Side-chain variants of a minibinder against NinB

Target, the NinB protein from Bacteroidales: MLLHIRTPKDKDKVKAYVDDLKADKKYIVEVKVARERRSIDQNALYWLWLSCLMNETGENKDNLHEYFKTKFLGVDERQCFGHHFYLPNTTTKLDTLQFKNYLDRIQEFASVELGITLPDPKDLYWDEFYQQYKNFI

Starting binder, 81 residues: SAFFAGLSPLERKVFTMMEFLLFSLHRNFPDYKGTEEDLEEMIRNGDIEKMRAFADVAEAMGIKTGLIEHLRELIAELEAQ

Folding the sequences together gives this model.
């Protein structure tokens, strides 16, 4: 179990958790001074999530990238020499809020439709998730 | 799309999972001839037998069993409605 202490209320929550531990079990408690939050940029988070999805689905992460761009950003239709061409929208044109919304839609899709949990940096299991997938991005 | 908007929540889940698998099939097997229109027709007609056959095809072509089992559970849930 990993509990963060950022506020005085967090200390109370940790005390309550310790009070609820079973007296007939042996435990190890480790307290570490938290380092400053490592920010992961949105693009690194995106490719980390695509690597997780590649592992869980068997689909190549570049193909997953194309799938999500087409599904959530759509395509631009262009007309050239009397023919219609479909060009996928790119994530590189998204501002920070637009990219956050794109990531949120992917996270919801994975959870609701595929049954796959994509954690964000604030989730309880983030450190374990990051260690598992950091070398695939 | 008008098709997607007319689906029940469960129909949307089944269609979305089949759409994802169809995308994967086309990317990995360029000769696969199934189309999104085929999937739409399966849902529109409530064709449970074709939906199961699609899951069987995806499994035979190498899609991970966990996703196929999830799709089959959704199809069974749809059949039970």
């Amino acid at each position: 179990m990993l509990l963060h202490i950022r506020t005085p209320k967090d200390k109370d929550k940790v005390k309550a958790y310790v009070d609820d531990l079973k007296a007939d079990k042996k435990y190890i408690v480790e307290v570490k001074v938290a380092r400053e939050r490592r920010s992961i940029d949105q693009n690194a988070l995106y490719w980390l999530w695509l690597s997780c999805l590649m592992n869980e689905t068997g689909e190549n992460k570049d193909n997953l990238h194309e799938y999500f761009k087409t599904k959530f950003l759509g395509v631009d239709e262009r007309q050239c020499f009397g023919h219609h061409f479909y060009l996928p929208n790119t994530t590189t044109k998204l501002d920070t809020l637009q990219f956050k919304n794109y990531l949120d839609r992917i996270q919801e899709f994975a959870s609701v439709e595929l049954g796959i949990t994509l954690p964000d940096p604030k989730d309880l299991y983030w450190d374990e998730f990051y260690q598992q997938y950091k070398n695939f991005i | 799309s008008a098709f997607f908007a007319g689906l029940s929540p469960l129909e949307r889940k089944v269609f979305t999972m089949m759409e994802f698998l169809l995308f994967s099939l086309h990317r990995n097997f360029p000769d696969y001839k199934g189309t999104e229109e085929d999937l739409e027709e399966m849902i529109r007609n409530g064709d449970i037998e074709k939906m199961r056959a699609f899951a069987d095809v995806a499994e035979a072509m190498g899609i991970k069993t966990g996703l196929i089992e999830h799709l089959r559970e959704l199809i069974a849930e749809l059949e039970a409605q």

The site is a largely helical surface of the target, combining the hydrophobic side chains of Leu64, Tyr67, Phe109 and Leu114 with polar and charged neighbors. Binder helix 1 covers most of it. Its Thr16 rests against target Phe109 and Glu113, while its Met17, Glu19, Phe20 and Phe23 engage the area around target Tyr67 and Leu114. Binder Ser24 and Asn28 hydrogen-bond to Glu59 in a target loop, and binder Arg27 to target Asn63. Further along the binder, Lys64 in a loop and Leu67 in helix 4 meet the target around Thr57, and His70 reaches target Leu114.

All structures and binding outcomes described here are computed predictions rather than measurements. Each variant is compared with the reference, the best design up to that point, which is initially the starting binder.

(1) For the F23R variant, the predicted strength of binding shrinks. In the reference, binder Phe23 lies against target Asn63 and Tyr67. Arginine replaces this flat, nonpolar ring with a flexible, charged chain, and the variant has no reliably placed complex. Loss of ring packing beside the target tyrosine is a plausible cause, and Phe23 stays.

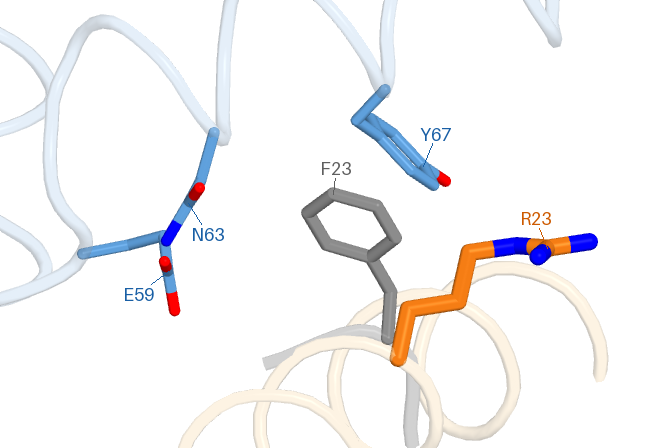
Close-up of F23R, with the old side chain in gray, the new one in orange, and target Glu59, Asn63 and Tyr67 in blue. Each close-up shows one of several predicted models, with close polar atoms joined by dashes; the description keeps to bonds found in a majority of the models.

(2) The E19W variant is predicted to be a severely impaired binder. Binder Glu19 hydrogen-bonds to target Tyr67 and forms a salt bridge with target Lys71. Tryptophan is much bulkier and has no negative charge to offer the lysine. Either difference could matter, but the modelled complex is too uncertain to separate them, and the edit is dropped.

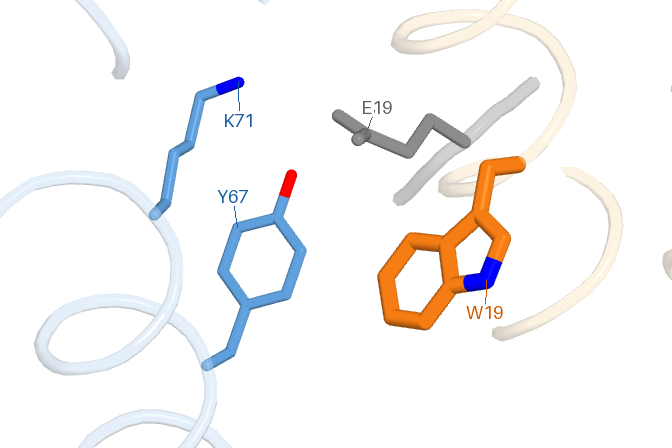
The E19W edit beside target Tyr67 and Lys71.

(3) The prediction for R12H is that it enhances binding. Binder position 12 sits on helix 1 at the rim of the interface, where arginine only grazes target Glu113. The shorter, mostly neutral histidine does the same, so the contacts do not explain the gain. This variant becomes the reference.

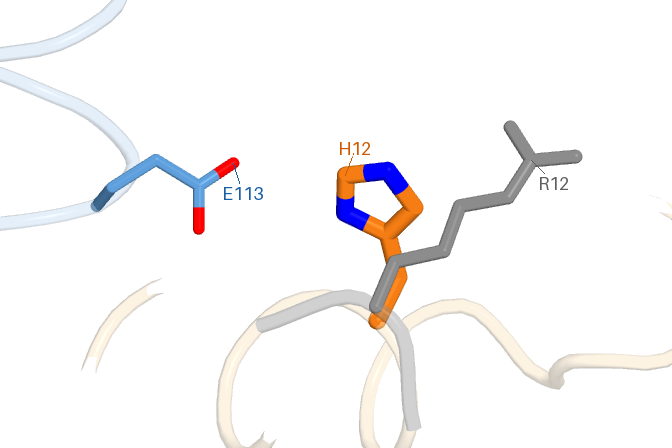
The R12H edit beside target Glu113.

(4) With L67A, the modelled interface is far worse than that of the reference. Binder Leu67, on helix 4, presses against target Thr57, whose methyl group suits a nonpolar partner. Alanine is probably too short to supply that packing, and no dependable binding mode emerges. Leu67 is retained.

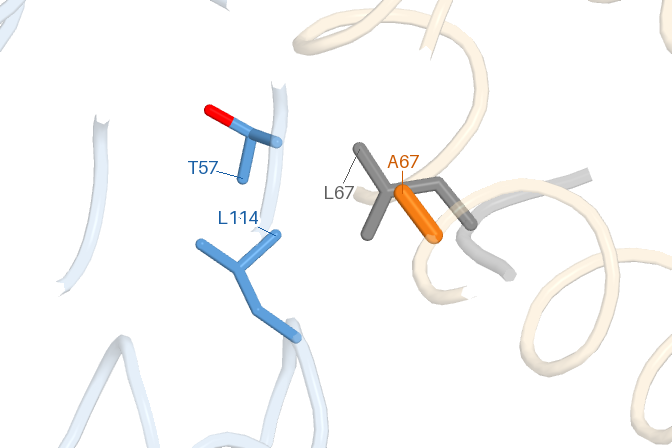
The L67A edit with target Thr57 and Leu114.

(5) Swapping in H12T is expected to leave a weaker binder. Threonine, like the histidine it replaces, makes only glancing contact with target Glu113, and binder Leu67 even gains packing against target Leu114. These contacts do not account for the decline, although threonine's β-branched side chain is generally less suited to a helix. The reference keeps His12.

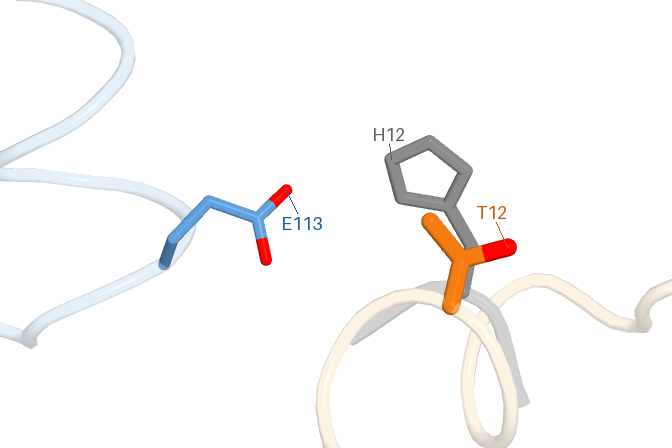
The H12T edit beside target Glu113.

(6) For the M17F variant, computed binding strength falls sharply. Binder Met17, on helix 1, makes a hydrophobic contact with target Leu114. Phenylalanine is also hydrophobic, yet the variant cannot be placed on the target with confidence. Nonpolar character alone appears insufficient at this position, and the edit is not kept.

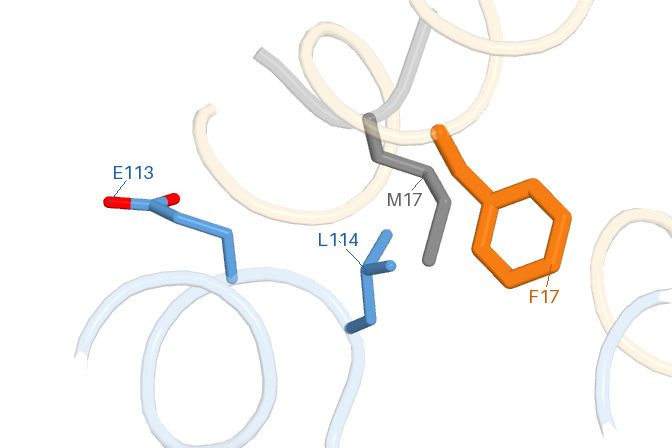
The M17F edit with target Glu113 and Leu114.

(7) The F20W variant is modelled as a much poorer binder. Binder Phe20 occupies the middle of the site, among target Thr57, Leu64, Tyr67 and Leu114. With tryptophan there is no trustworthy bound arrangement, which suggests that its larger, fused ring system does not fit this mostly hydrophobic space. Phe20 remains.

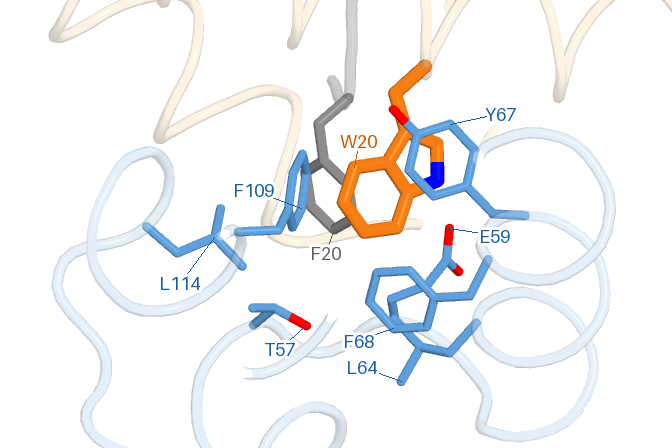
The F20W edit among target Thr57, Glu59, Leu64, Tyr67, Phe68, Phe109 and Leu114.

(8) The prediction for F23N is that it reduces binding. Asparagine is small and polar, and probably cannot replace the broad surface that binder Phe23 presents to target Asn63 and Tyr67. As with arginine at this position, the bound geometry is uncertain, and the reference is unchanged.

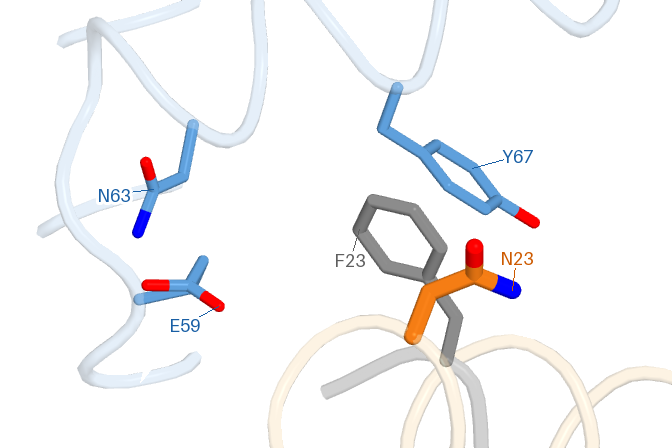
The F23N edit with target Glu59, Asn63 and Tyr67.

(9) With E19M, the predicted interface is far worse than that of the reference. In this reference, binder Glu19 both packs against and hydrogen-bonds to target Tyr67, and it pairs with target Lys71. Methionine offers similar reach without the carboxylate and yields no reliable complex. Length and packing alone thus seem inadequate, and Glu19 stays.

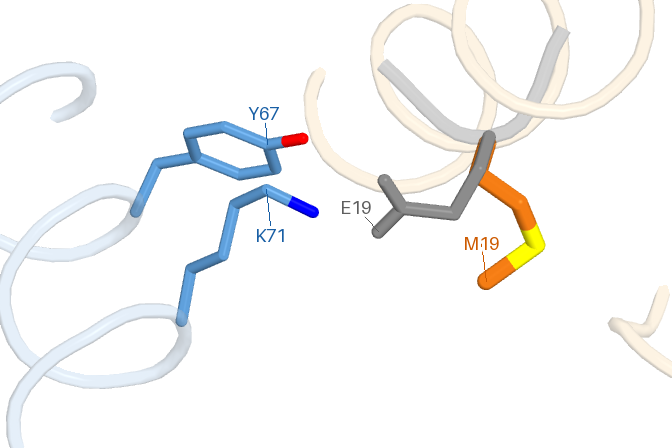
The E19M edit beside target Tyr67 and Lys71.

(10) Swapping in E19V is expected to give a much weaker binder. Short, branched and nonpolar, valine can reproduce neither the hydrogen bond to target Tyr67 nor the salt bridge to target Lys71. The binder's placement again becomes doubtful, consistent with a need for glutamate's polar end, and the edit is discarded.

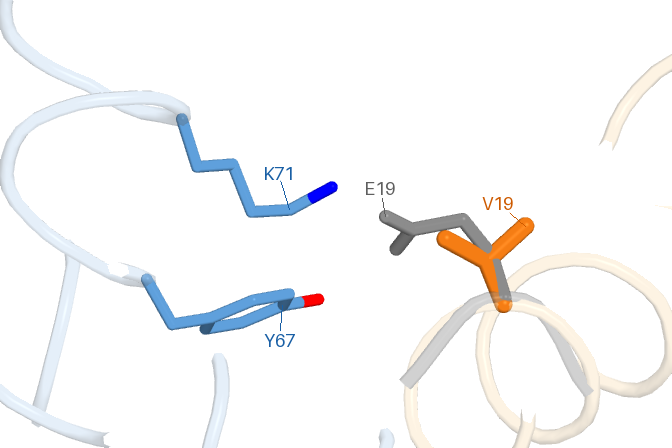
The E19V variant laid onto the earlier design's pose, with target Tyr67 and Lys71.

(11) For the M17R variant, predicted binding strength drops steeply. The edit puts a positive charge where binder Met17 rests on target Leu114, and no well-defined complex results. A likely reason is the cost of shielding that charge from water against a hydrophobic side chain. The edit is not carried forward.

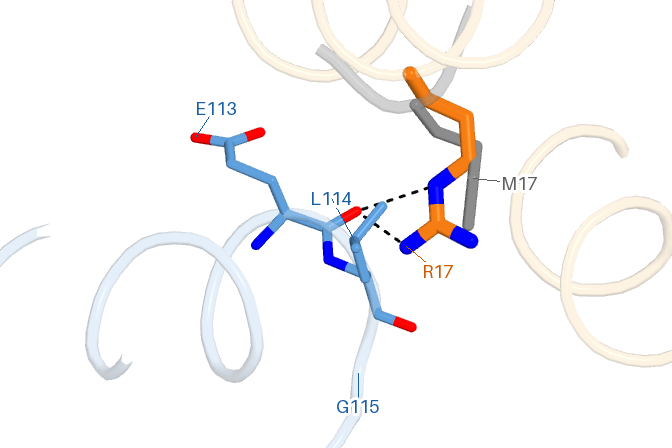
The M17R edit with target Glu113, Leu114 and Gly115.

(12) The F23L variant is predicted to be a greatly impaired binder. Leucine keeps the hydrophobicity of binder Phe23 but lacks the flat ring that meets target Asn63 and Tyr67, and its own contacts cannot be assigned reliably. Together with the arginine and asparagine variants, this points to a preference for the aromatic ring, though it does not explain why leucine fares worst. Phe23 is retained.

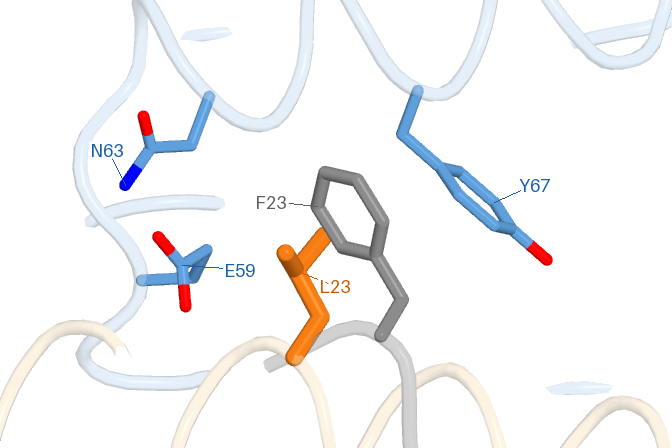
The F23L edit with target Glu59, Asn63 and Tyr67.

(13) The prediction for F20Y is that it does little to binding. Binder Tyr20 still packs against target Leu64 and Tyr67, but gives up target Thr57 and Leu114 in exchange for packing and a hydrogen bond with target Glu59. Binder Ser24 loses its own bond to that glutamate, and binder Glu19 loses its packing on target Tyr67. Meanwhile, binder Thr16 gains a hydrogen bond to target Glu113, and binder Phe23 trades target Asn63 for Glu66 and Thr70. Gains and losses appear to cancel, and the reference keeps Phe20.

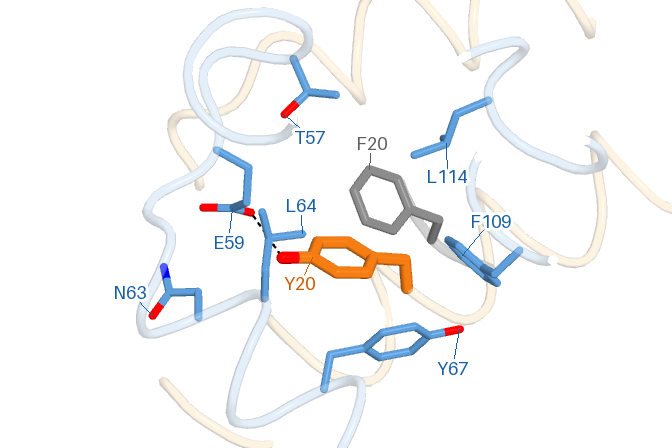
The F20Y edit among target Thr57, Glu59, Asn63, Leu64, Tyr67, Phe109 and Leu114.

(14) With E19Q, the computed interface is worse than that of the reference. Glutamine has nearly the shape of glutamate but no charge, and it makes no lasting contact with the target, whereas binder Glu19 holds target Tyr67 and Lys71. This close comparison suggests that the charge itself matters. The penalty is milder than with the nonpolar replacements, but Glu19 stays.

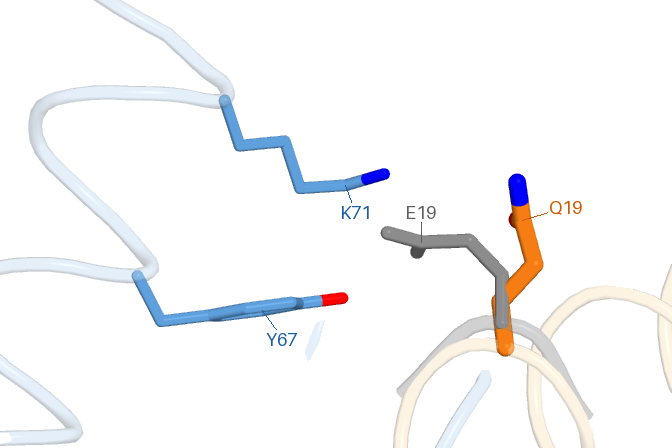
The E19Q edit beside target Tyr67 and Lys71.

(15) Swapping in M17Y is expected to give a stronger binder. Binder Tyr17 keeps methionine's contact with target Leu114 and also reaches target Thr57, and the binder shifts on the site. Binder Thr16 gains packing on target Leu114, while binder Phe23 moves from target Asn63 to Glu66 and Thr70. Binder Phe20 releases target Thr57, and binder Ser24 loses its hydrogen bond to target Glu59. Because phenylalanine fares so poorly at position 17, the ring alone cannot explain the gain. The hydroxyl may suit the partly polar surroundings of target Thr57, although no hydrogen bond from it is seen. This variant, carrying His12 and Tyr17, becomes the reference.

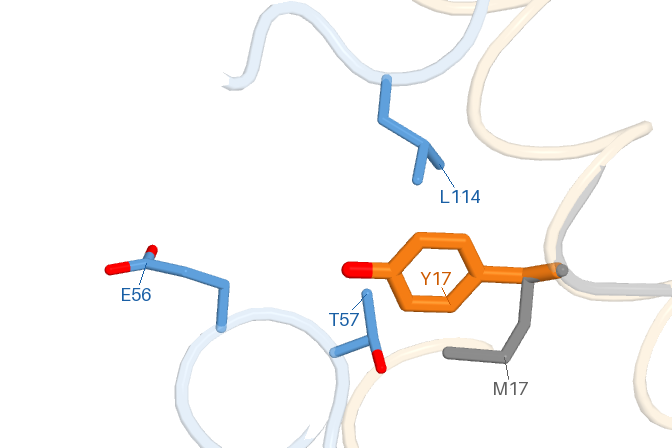
The M17Y edit, with the old binder laid onto the new pose, beside target Glu56, Thr57 and Leu114.

(16) For L67A, now made alongside Tyr17, the predicted strength of binding shrinks. In this reference, binder Leu67 lies against target Thr57 and Glu59 and shares a backbone hydrogen bond with target Gly58. Alanine retains only the packing on Glu59. Elsewhere, binder Lys13 picks up target Leu114, while binder Phe20 exchanges that residue for target Thr57. The penalty is smaller than in variant 4, but both results suggest that leucine helps seat helix 4, and it is kept.

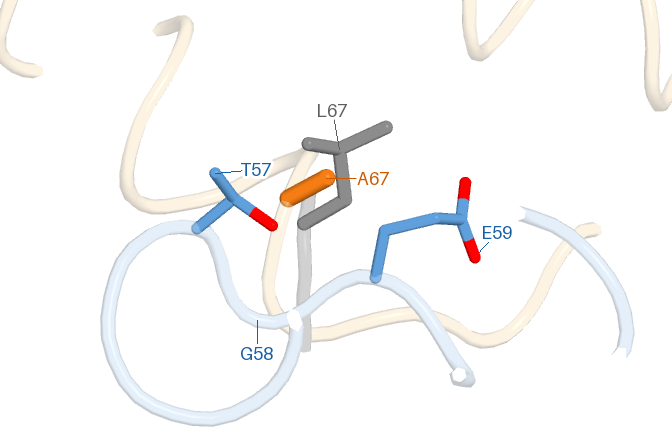
The L67A edit with target Thr57, Gly58 and Glu59.

(17) The E19Y variant is modelled as a severely impaired binder. Binder Glu19 here packs against and hydrogen-bonds to target Tyr67. Tyrosine can also form hydrogen bonds, but from the end of a bulky, neutral ring, and the variant has no convincing docked position. Glutamate is thus favored even in a reference that shows no salt bridge to target Lys71, and it remains.

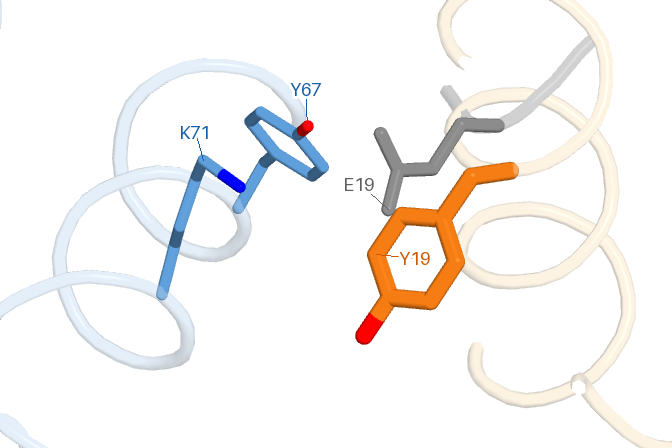
The E19Y edit beside target Tyr67 and Lys71.

(18) The prediction for H12R is that it enhances binding. Binder His12 now hydrogen-bonds to target Glu113, and arginine turns that contact into a salt bridge. The edit reverses that of variant 3, in which neither side chain did more than brush the glutamate. The shift that accompanies Tyr17 plausibly brings the two charges into a useful arrangement. This variant becomes the reference.

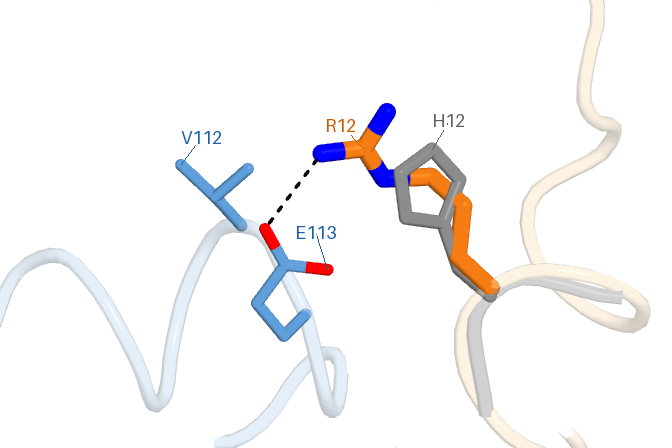
The H12R edit with target Val112 and Glu113.

(19) With F4R, the predicted interface is about equal to that of the reference. Binder Phe4, in a loop near the N-terminus, scarcely reaches target Glu113, whereas Arg4 packs against it and forms a salt bridge. However, binder Arg12 loses its salt bridge to the same glutamate, binder Thr16 loses its packing there, and the new positive charge lies near target Lys71. One arginine appears simply to displace the other, and the edit is not adopted.

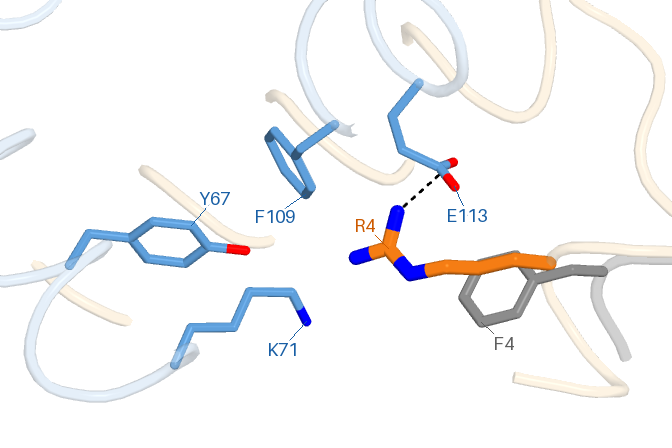
The F4R edit, with the old binder laid onto the new pose, among target Tyr67, Lys71, Phe109 and Glu113.

The best design overall is variant 18: SAFFAGLSPLERKVFTYMEFLLFSLHRNFPDYKGTEEDLEEMIRNGDIEKMRAFADVAEAMGIKTGLIEHLRELIAELEAQ

Its interface is modelled with confidence, and it is predicted to bind far better than the starting design. Because position 12 returns to arginine, the two differ only by M17Y.

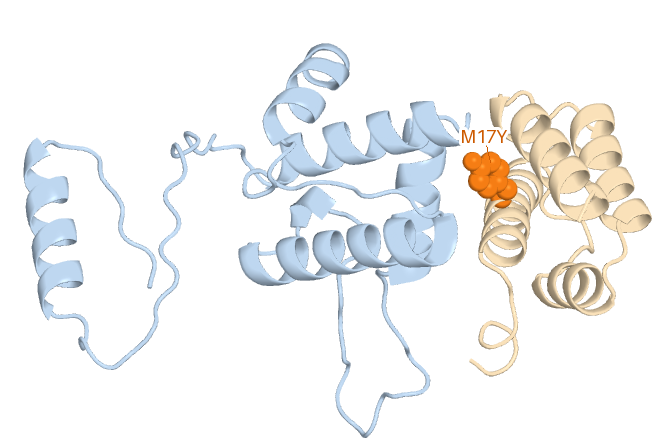
The whole final complex, with the target in pale blue, the binder in pale orange and the side chain that differs from the start as orange spheres.

Against this target, the predictions favor a binder whose helix 1 presents an aromatic face. Tyrosine at position 17 spans target Thr57 and Leu114, where methionine does less well and phenylalanine and arginine do far worse. Phenylalanine at position 20 sits among target Leu64, Tyr67, Phe109 and Leu114; tyrosine is tolerated there when tested alongside binder Met17, but tryptophan appears too large. Phenylalanine at position 23 covers target Glu66, Tyr67 and Thr70, and is preferred to the charged, polar and aliphatic alternatives tried. Binder Thr16 adds packing on target Phe109, Glu113 and Leu114, although no variant tests it.

Around this face, the predictions favor complementary charges. Position 19 calls for glutamate, which engages target Tyr67 and Lys71, and every neutral replacement tried is worse. Arginine at position 12 pairs with target Glu113, but outperforms histidine only with binder Tyr17 present, and a further arginine competing for that glutamate adds no predicted benefit. On helix 4, position 67 favors leucine against target Thr57 and Glu59, flanked by hydrogen bonds from binder Thr65, Gly66 and His70 to the target segment from Glu56 to Glu59. The changes to avoid are removing the charge at binder position 19, enlarging the ring system at 20, losing the ring at 23 and shortening the side chain at 67.